Mutating a minibinder against a bacterial cytotoxin

The target is a cytotoxin from the Terrabacteria group, possibly a single domain of it.

Target sequence: MIVGRTERFKRAAKKLSREDRARLDRALERFAQNPSHPSLGVKRIQATDRIWEGRASDSLRFTFERIEAGIVLRNVGAHDETLKNP

Starting binder sequence: DMETMLRLLNEVKELVAAGNTVFVYMIQRGDNYFAQIKVKGEEPGEEVKITKEEFDALIAELQKLPVTIFLIDEPEQ

A model of the two together, with the target as the first chain:
Amino acid sequence: MIVGRTERFKRAAKKLSREDRARLDRALERFAQNPSHPSLGVKRIQATDRIWEGRASDSLRFTFERIEAGIVLRNVGAHDETLKNP
Amino acid sequence: DMETMLRLLNEVKELVAAGNTVFVYMIQRGDNYFAQIKVKGEEPGEEVKITKEEFDALIAELQKLPVTIFLIDEPEQ
């Protein structure tokens, strides 16, 4: 599968600490192997929308859209931030 | 001149054939392009500099394999 990134995701990821960036990277690799892995808690944010959420850690969330070839990452940050801006 | 791309592609094919889970990071930094092979459970490989033509061709070939491609676009350091 392909994992792409939006400009918004890139800017949000740039704000992460080195530790949180490592957590994000590990979570994305886990997602790539098994999107249904329970630790990721993947769920659709809206029932009719194309936006999904996953967990990189207890406090760190990422959002994405599904595409035919894989996913496009939209945002990453604290839970409140990704709920407010998915 | 696709020599580096073909070497990387063959390396990925061999790793997959050996039963590994393989991730490939396709990295663009401004006008510079890199590929990085990561085998699950191992440290990431080195970033290998390639041409834009090699970068585009490698993505197309890797999509035919059971691997994950991470597309990364970063500013120059």
């Amino acid at each position: 599968m392909i994992v792409g990134r939006t400009e918004r995701f890139k800017r949000a990821a740039k704000k992460l600490s080195r530790e949180d960036r490592a957590r994000l990277d590990r979570a994305l690799e886990r997602f790539a192997q098994n999107p249904s892995h329970p630790s990721l808690g993947v769920k659709r944010i809206q029932a009719t929308d194309r936006i999904w959420e996953g967990r990189a850690s207890d406090s760190l969330r990422f959002t994405f859209e599904r595409i035919e070839a894989g996913i496009v990452l939209r945002n990453v940050g604290a839970h409140d931030e990704t709920l407010k801006n998915p | 001149d696709m020599e580096t791309m073909l070497r990387l592609l063959n390396e990925v094919k061999e790793l997959v054939a050996a039963g590994n889970t393989v991730f490939v990071y396709m990295i663009q930094r401004g006008d510079n392009y890199f590929a990085q092979i990561k085998v699950k459970g191992e440290e990431p490989g080195e970033e290998v500099k390639i041409t834009k033509e090699e970068f585009d061709a490698l993505i197309a070939e890797l999509q035919k394999l059971p691997v994950t491609i991470f597309l990364i676009d970063e500013p120059e350091q």

All structures and outcomes here are predicted by a model, and none has been measured in an experiment.

Is binding to the target preserved, improved, or reduced following E to P at binder position 76?

Prediction: Preserved. This loop residue near the binder's C-terminus makes no lasting contact with the target as either glutamate or proline. The starting design remains the parent sequence, the best so far, on which each mutant is built.

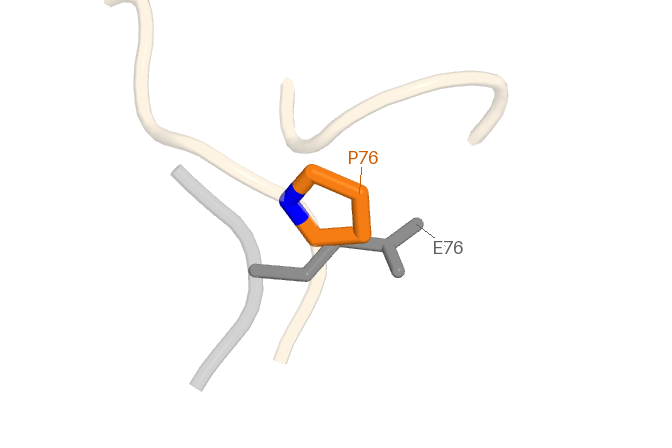
E to P at position 76, with no target residue near enough to draw; close-ups show old side chains in gray, new ones in orange and target residues in blue. In every panel, a dashed line is a polar contact in that particular model; the discussion ignores those that don't recur across predictions.

Will F to L at position 23 let the binder engage the target more strongly?

Prediction: No, less strongly. F23, in the binder's first strand, lies against E29 and Q33 on a target helix. With leucine, the model cannot place the binder reliably. A smaller, branched side chain probably covers this surface less well than a flat ring. F23 stays.

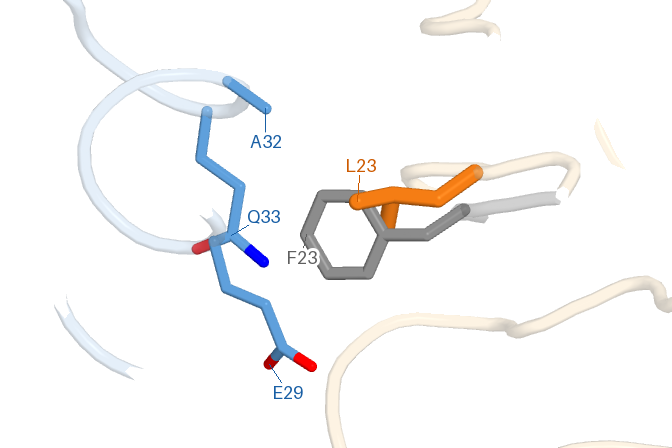
F to L at position 23, with target E29, A32 and Q33.

What's the verdict on K to A at position 38?

Prediction: Unfavourable, with much weaker binding. K38, in the binder's second strand, rests against target E29 and forms a salt bridge with it. Alanine has neither the reach nor the charge for this, and the mutant has no dependable binding pose. The lysine is kept.

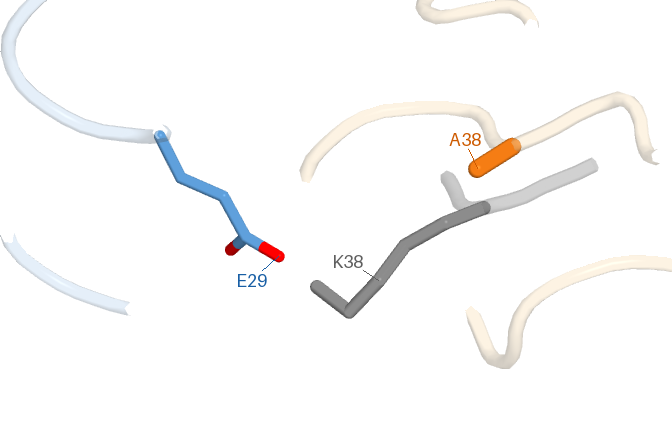
K to A at position 38, with target E29.

Could K to R at position 40 cost the binder some of its grip on the target?

Prediction: No, the grip stays about as before. The binder's loop residue K40 touches target Q33 and hydrogen-bonds to it. Arginine, also long and positively charged, does the same. The parent sequence is unchanged.

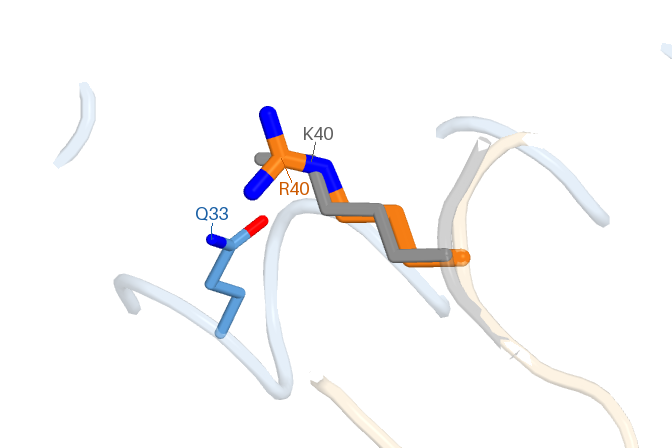
K to R at position 40, with target Q33.

Does the mutant with L to F at position 71 outperform the parent sequence at binding?

Prediction: No, it underperforms badly. L71 sits in the binder's third strand, where its backbone hydrogen-bonds to target V3 and its side chain meets target I2. With phenylalanine, no convincing complex emerges. The ring may be too bulky for the two strands to pair, and leucine is retained.

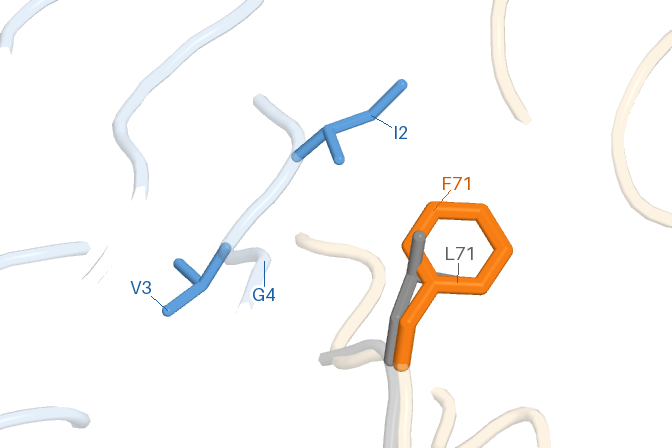
L to F at position 71, with target I2, V3 and G4.

Is K to A at position 40 expected to be affinity-enhancing or affinity-reducing?

Prediction: Expected to be enhancing. Alanine gives up the hydrogen bond to target Q33 and only grazes that residue. Elsewhere, binder F23 gains contact with target A32, and binder T68 with target M1. Removing a long side chain may let these neighbours settle closer, which would also explain why arginine brings no gain. This mutant becomes the parent sequence.

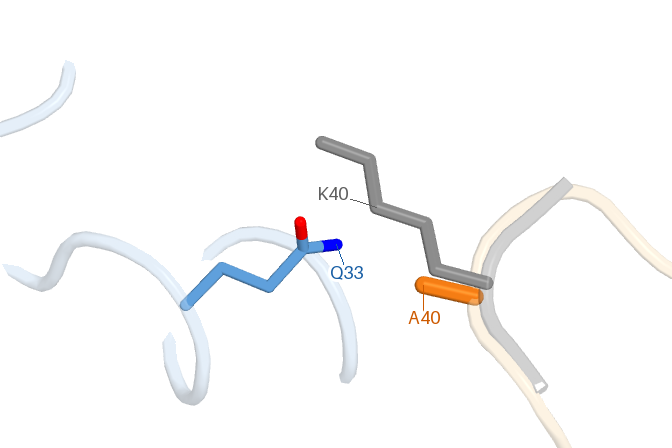
K to A at position 40, with target Q33.

Is binding preserved, improved, or reduced following E to L at position 47, L to G at position 62 and E to P at position 76 together?

Prediction: Greatly improved. Binder positions 47, in a loop, and 62, in the second helix, have no stable target contact before or after. P76, however, now lies against target D25, and the tail around it rearranges. Binder E74 forms a salt bridge with target R21, and binder Q77 meets target R21 and A22, while binder D73 loses its bridge to target K10.

Proline may stiffen the tail and removes a negative charge that could repel target D25. Yet it made no real difference alone in the starting design, so this mutant cannot tell us which mutation deserves the credit. All three enter the parent sequence.

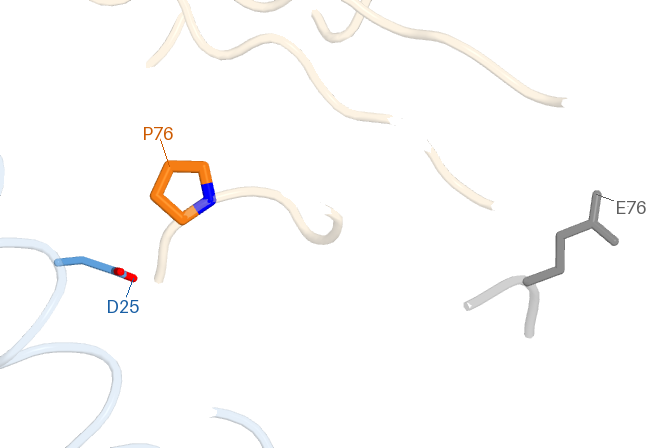
E to P at position 76, with target D25 and the old binder overlaid on the new pose.

Will G to R at position 45, Q to M at position 63 and P to D at position 75 let the binder engage the target more strongly?

Prediction: No, about as strongly. The binder's loop position 45 stays out of steady contact, and helix position 63 touches target I2 with either side chain. Binder P75 only brushes target R21, whereas D75 forms salt bridges with target K10 and K14. Meanwhile, binder E74 and Q77 lose their contacts with target R21, and P76 leaves target D25. The tail seems to trade one attachment for another, and none of these mutations is kept.

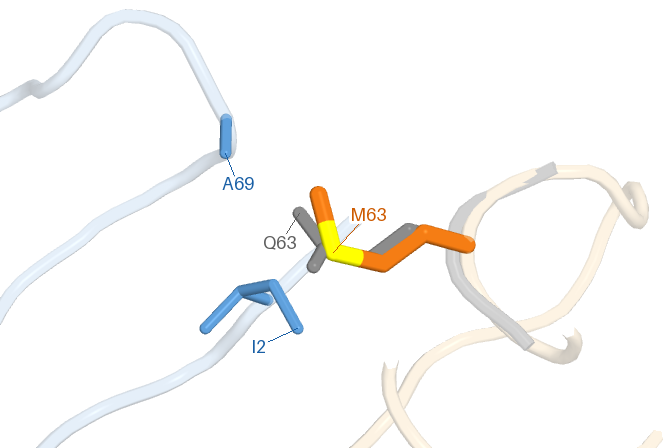
Q to M at position 63, with target I2 and A69.

What's the verdict on T to P at position 21, I to E at position 72 and P to E at position 76?

Prediction: Unfavourable, with weaker binding. The binder's loop position 21 still touches target Q33, and E72, in the third strand, keeps isoleucine's contact with target R5 while adding a salt bridge. But E76 lets go of target D25, and binder E74 and Q77 come away from the target's R21 and A22 patch. Binder D73 regains target K10 but also sits near the like charge of target E7. The displaced tail may outweigh the new bridges, though the mutations cannot be separated here. The parent sequence stands.

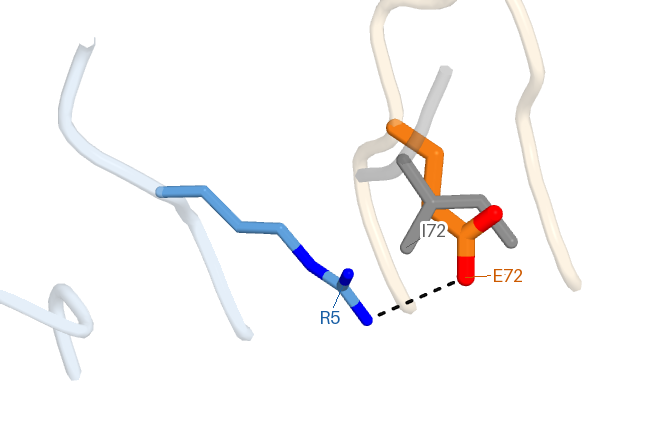
I to E at position 72, with target R5.

Could D to G at position 73 cost the binder some of its grip?

Prediction: Yes, the grip loosens. In the parent sequence, this loop aspartate forms a salt bridge with target R5. Glycine loses it and just skims target R21. Binder E74 swaps its bridge with target R21 for a backbone hydrogen bond, and Q77 leaves target R21 and A22. New contacts, from binder I72 to target V3 and P76 to target R21, evidently do not compensate. Both the lost charge and glycine's flexibility may unsettle the tail, so D73 stays.

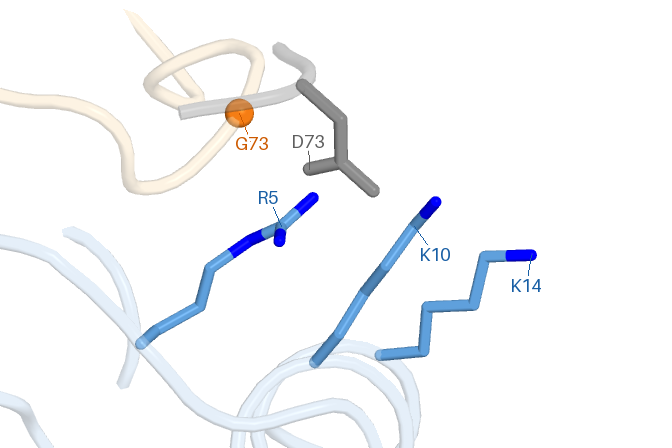
D to G at position 73, with target R5, K10 and K14.

Does the mutant with K to Q at position 38 outperform the parent sequence at binding?

Prediction: No, it underperforms. Glutamine is polar but uncharged, so it cannot form lysine's salt bridge and hardly reaches target E29. Binder F70 also shifts from target E29 to A32, and Q77 picks up a backbone hydrogen bond to target R26. Together with the alanine result, this suggests that position 38 needs a long, positive side chain. K38 remains.

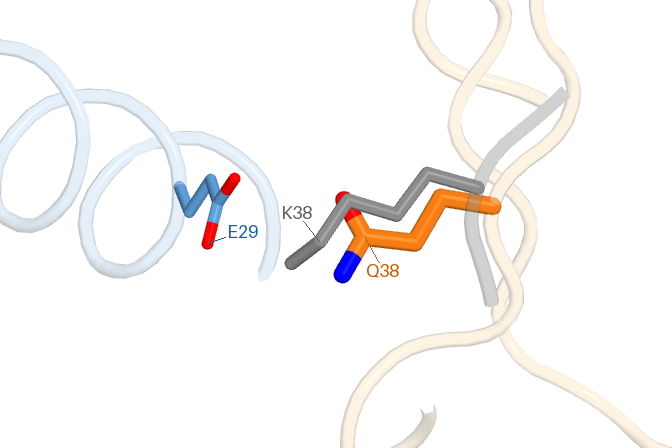
K to Q at position 38, with target E29.

Is P to E at position 76, on its own, expected to be affinity-enhancing or affinity-reducing?

Prediction: Expected to be reducing. The contact with target D25 disappears, along with binder E74's bridge to target R21 and Q77's hold on target R21 and A22. Binder D73 again sits by target K10 and E7. These tail changes match the earlier triple mutant containing E76, so this mutation could account for that decline. Proline appears to position the tail in this parent sequence, although it offered no benefit in the starting one, and it is kept.

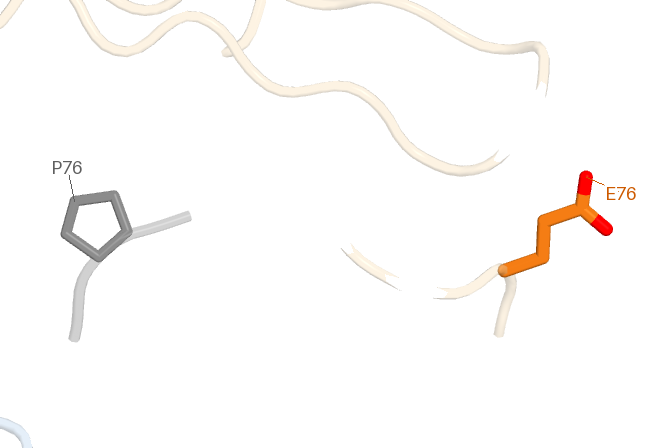
P to E at position 76, with the old binder overlaid on the new pose and no target residue near enough to draw.

Is binding preserved, improved, or reduced following Q to M at position 63 alone?

Prediction: Preserved. Methionine lies against target I2 as glutamine does, while binder I69 loses its contact with that residue. A more hydrophobic side chain might suit isoleucine, but here it may simply replace a neighbour's packing. Q63 stays.

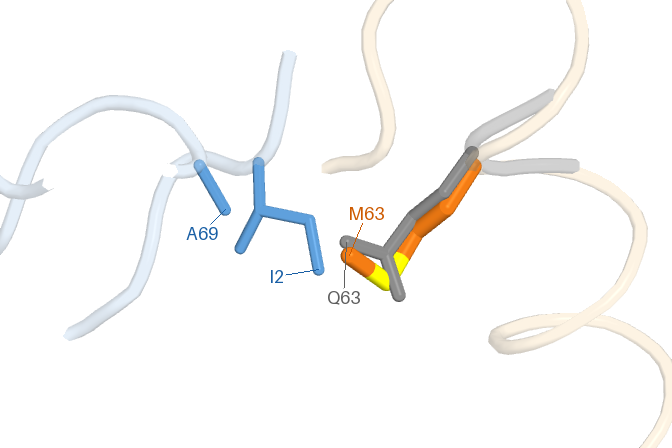
Q to M at position 63, with target I2 and A69.

Will F to H at position 23 let the binder engage the target more strongly?

Prediction: No, far less strongly. Histidine touches the same target residues, E29, A32 and Q33, so its own contacts do not explain the drop. Around it, binder T21 leaves target Q33, K38 loses its packing against target E29, and F70 moves from target E29 to A32. Since leucine also falls short, the site probably favours a ring that is both large and nonpolar. F23 is retained.

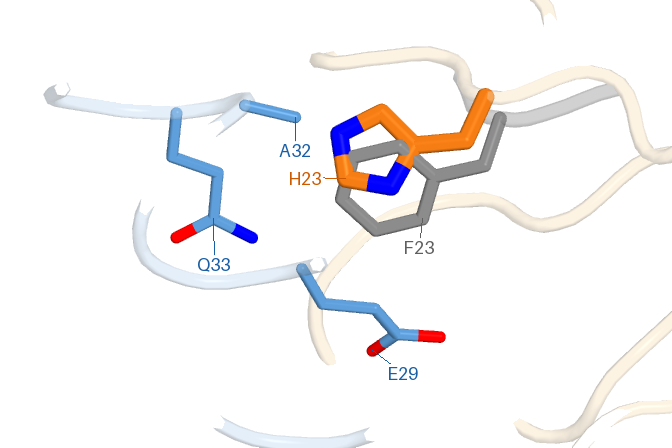
F to H at position 23, with target E29, A32 and Q33.

What's the verdict on I to Q at position 69, F to Y at position 70 and L to N at position 71?

Prediction: Very unfavourable, with much weaker binding and no reliable pose. In the parent sequence, binder I69 and L71 make backbone hydrogen bonds along target M1, V3 and R5, and both pack against target I2. Between them, F70 faces target V3, L28 and E29. Making this stretch more polar probably undermines the hydrophobic packing that supports strand pairing, though no single mutation can be blamed. All three are dropped.

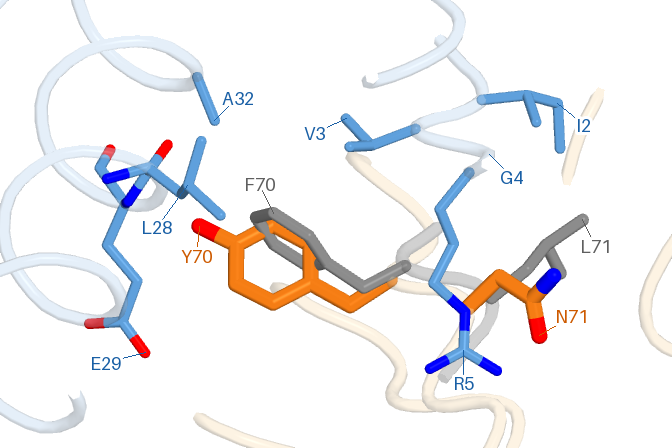
L to N at position 71 and F to Y at position 70, overlaid on the parent's pose, with target I2, V3, G4, R5, L28, E29 and A32.

Could I to F at position 69 cost the binder some of its grip?

Prediction: Yes, the grip loosens. Phenylalanine keeps the backbone hydrogen bonds to target M1 and V3 but loses isoleucine's contact with target I2. Binder K38 also stops packing against target E29. Being hydrophobic is apparently not enough, and isoleucine's compact, branched shape may fit the paired strands better. I69 stays.

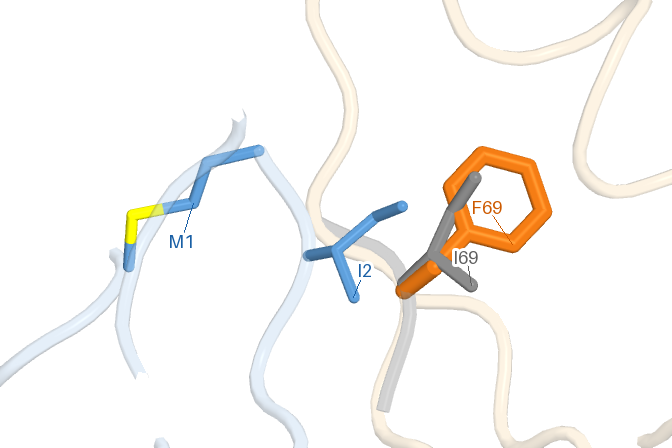
I to F at position 69, with target M1 and I2.

Does the mutant with A to K at position 40, T to L at position 68 and E to F at position 74 outperform the parent sequence at binding?

Prediction: No, it falls far short, and the model finds no trustworthy pose. Lysine undoes the earlier helpful mutation beside target Q33. Leucine replaces a strand threonine that touches target M1 and A32, and phenylalanine removes the charge that pairs with target R21. Any of these could contribute, and none is kept.

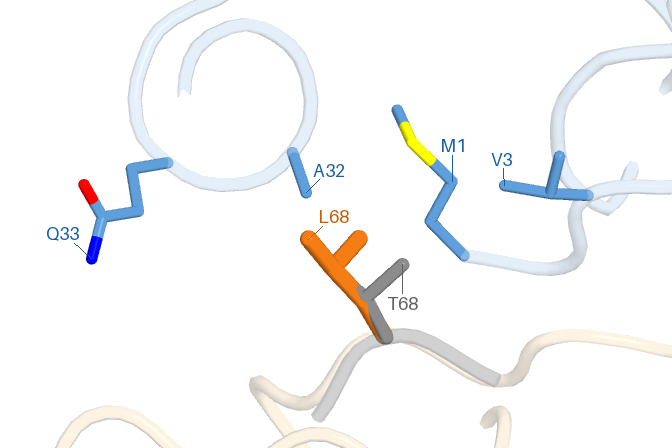
T to L at position 68, with target M1, V3, A32 and Q33.

The best design overall carries K to A at position 40, E to L at position 47, L to G at position 62 and E to P at position 76. It is predicted to bind far better than the starting design, with a confidently modelled interface.

Final binder sequence: DMETMLRLLNEVKELVAAGNTVFVYMIQRGDNYFAQIKVAGEEPGELVKITKEEFDALIAEGQKLPVTIFLIDEPPQ

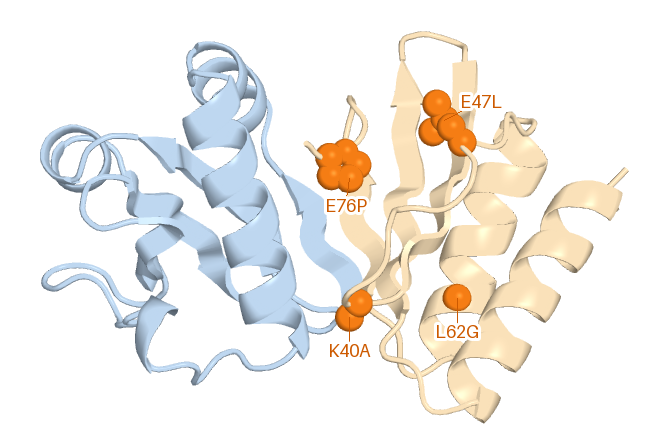
The whole final complex, with the target in pale blue, the binder in pale orange and side chains that differ from the start as orange spheres.

What does this target want from a binder? The predictions favour a strand that pairs with the target's N-terminal strand, from M1 to R5. Binder I69 and L71 supply branched hydrophobic side chains against target I2, while F70 reaches target V3 and L28. Aromatic rings at binder positions 69 and 71 are disfavoured, as is making the whole stretch polar.

Against the target helix bearing E29, A32 and Q33, the predictions favour phenylalanine at binder position 23 over leucine or histidine, and lysine at position 38 over the uncharged alanine or glutamine. At position 40, small alanine does better than a long, positive side chain.

In the binder's tail, they favour D73 facing target R5 and P76 against target D25, an arrangement that also pairs E74 with target R21. Glycine at position 73 and glutamate at position 76 are best avoided, and new salt bridges bring no predicted gain in the mutants that pull the tail away from target R21 and D25.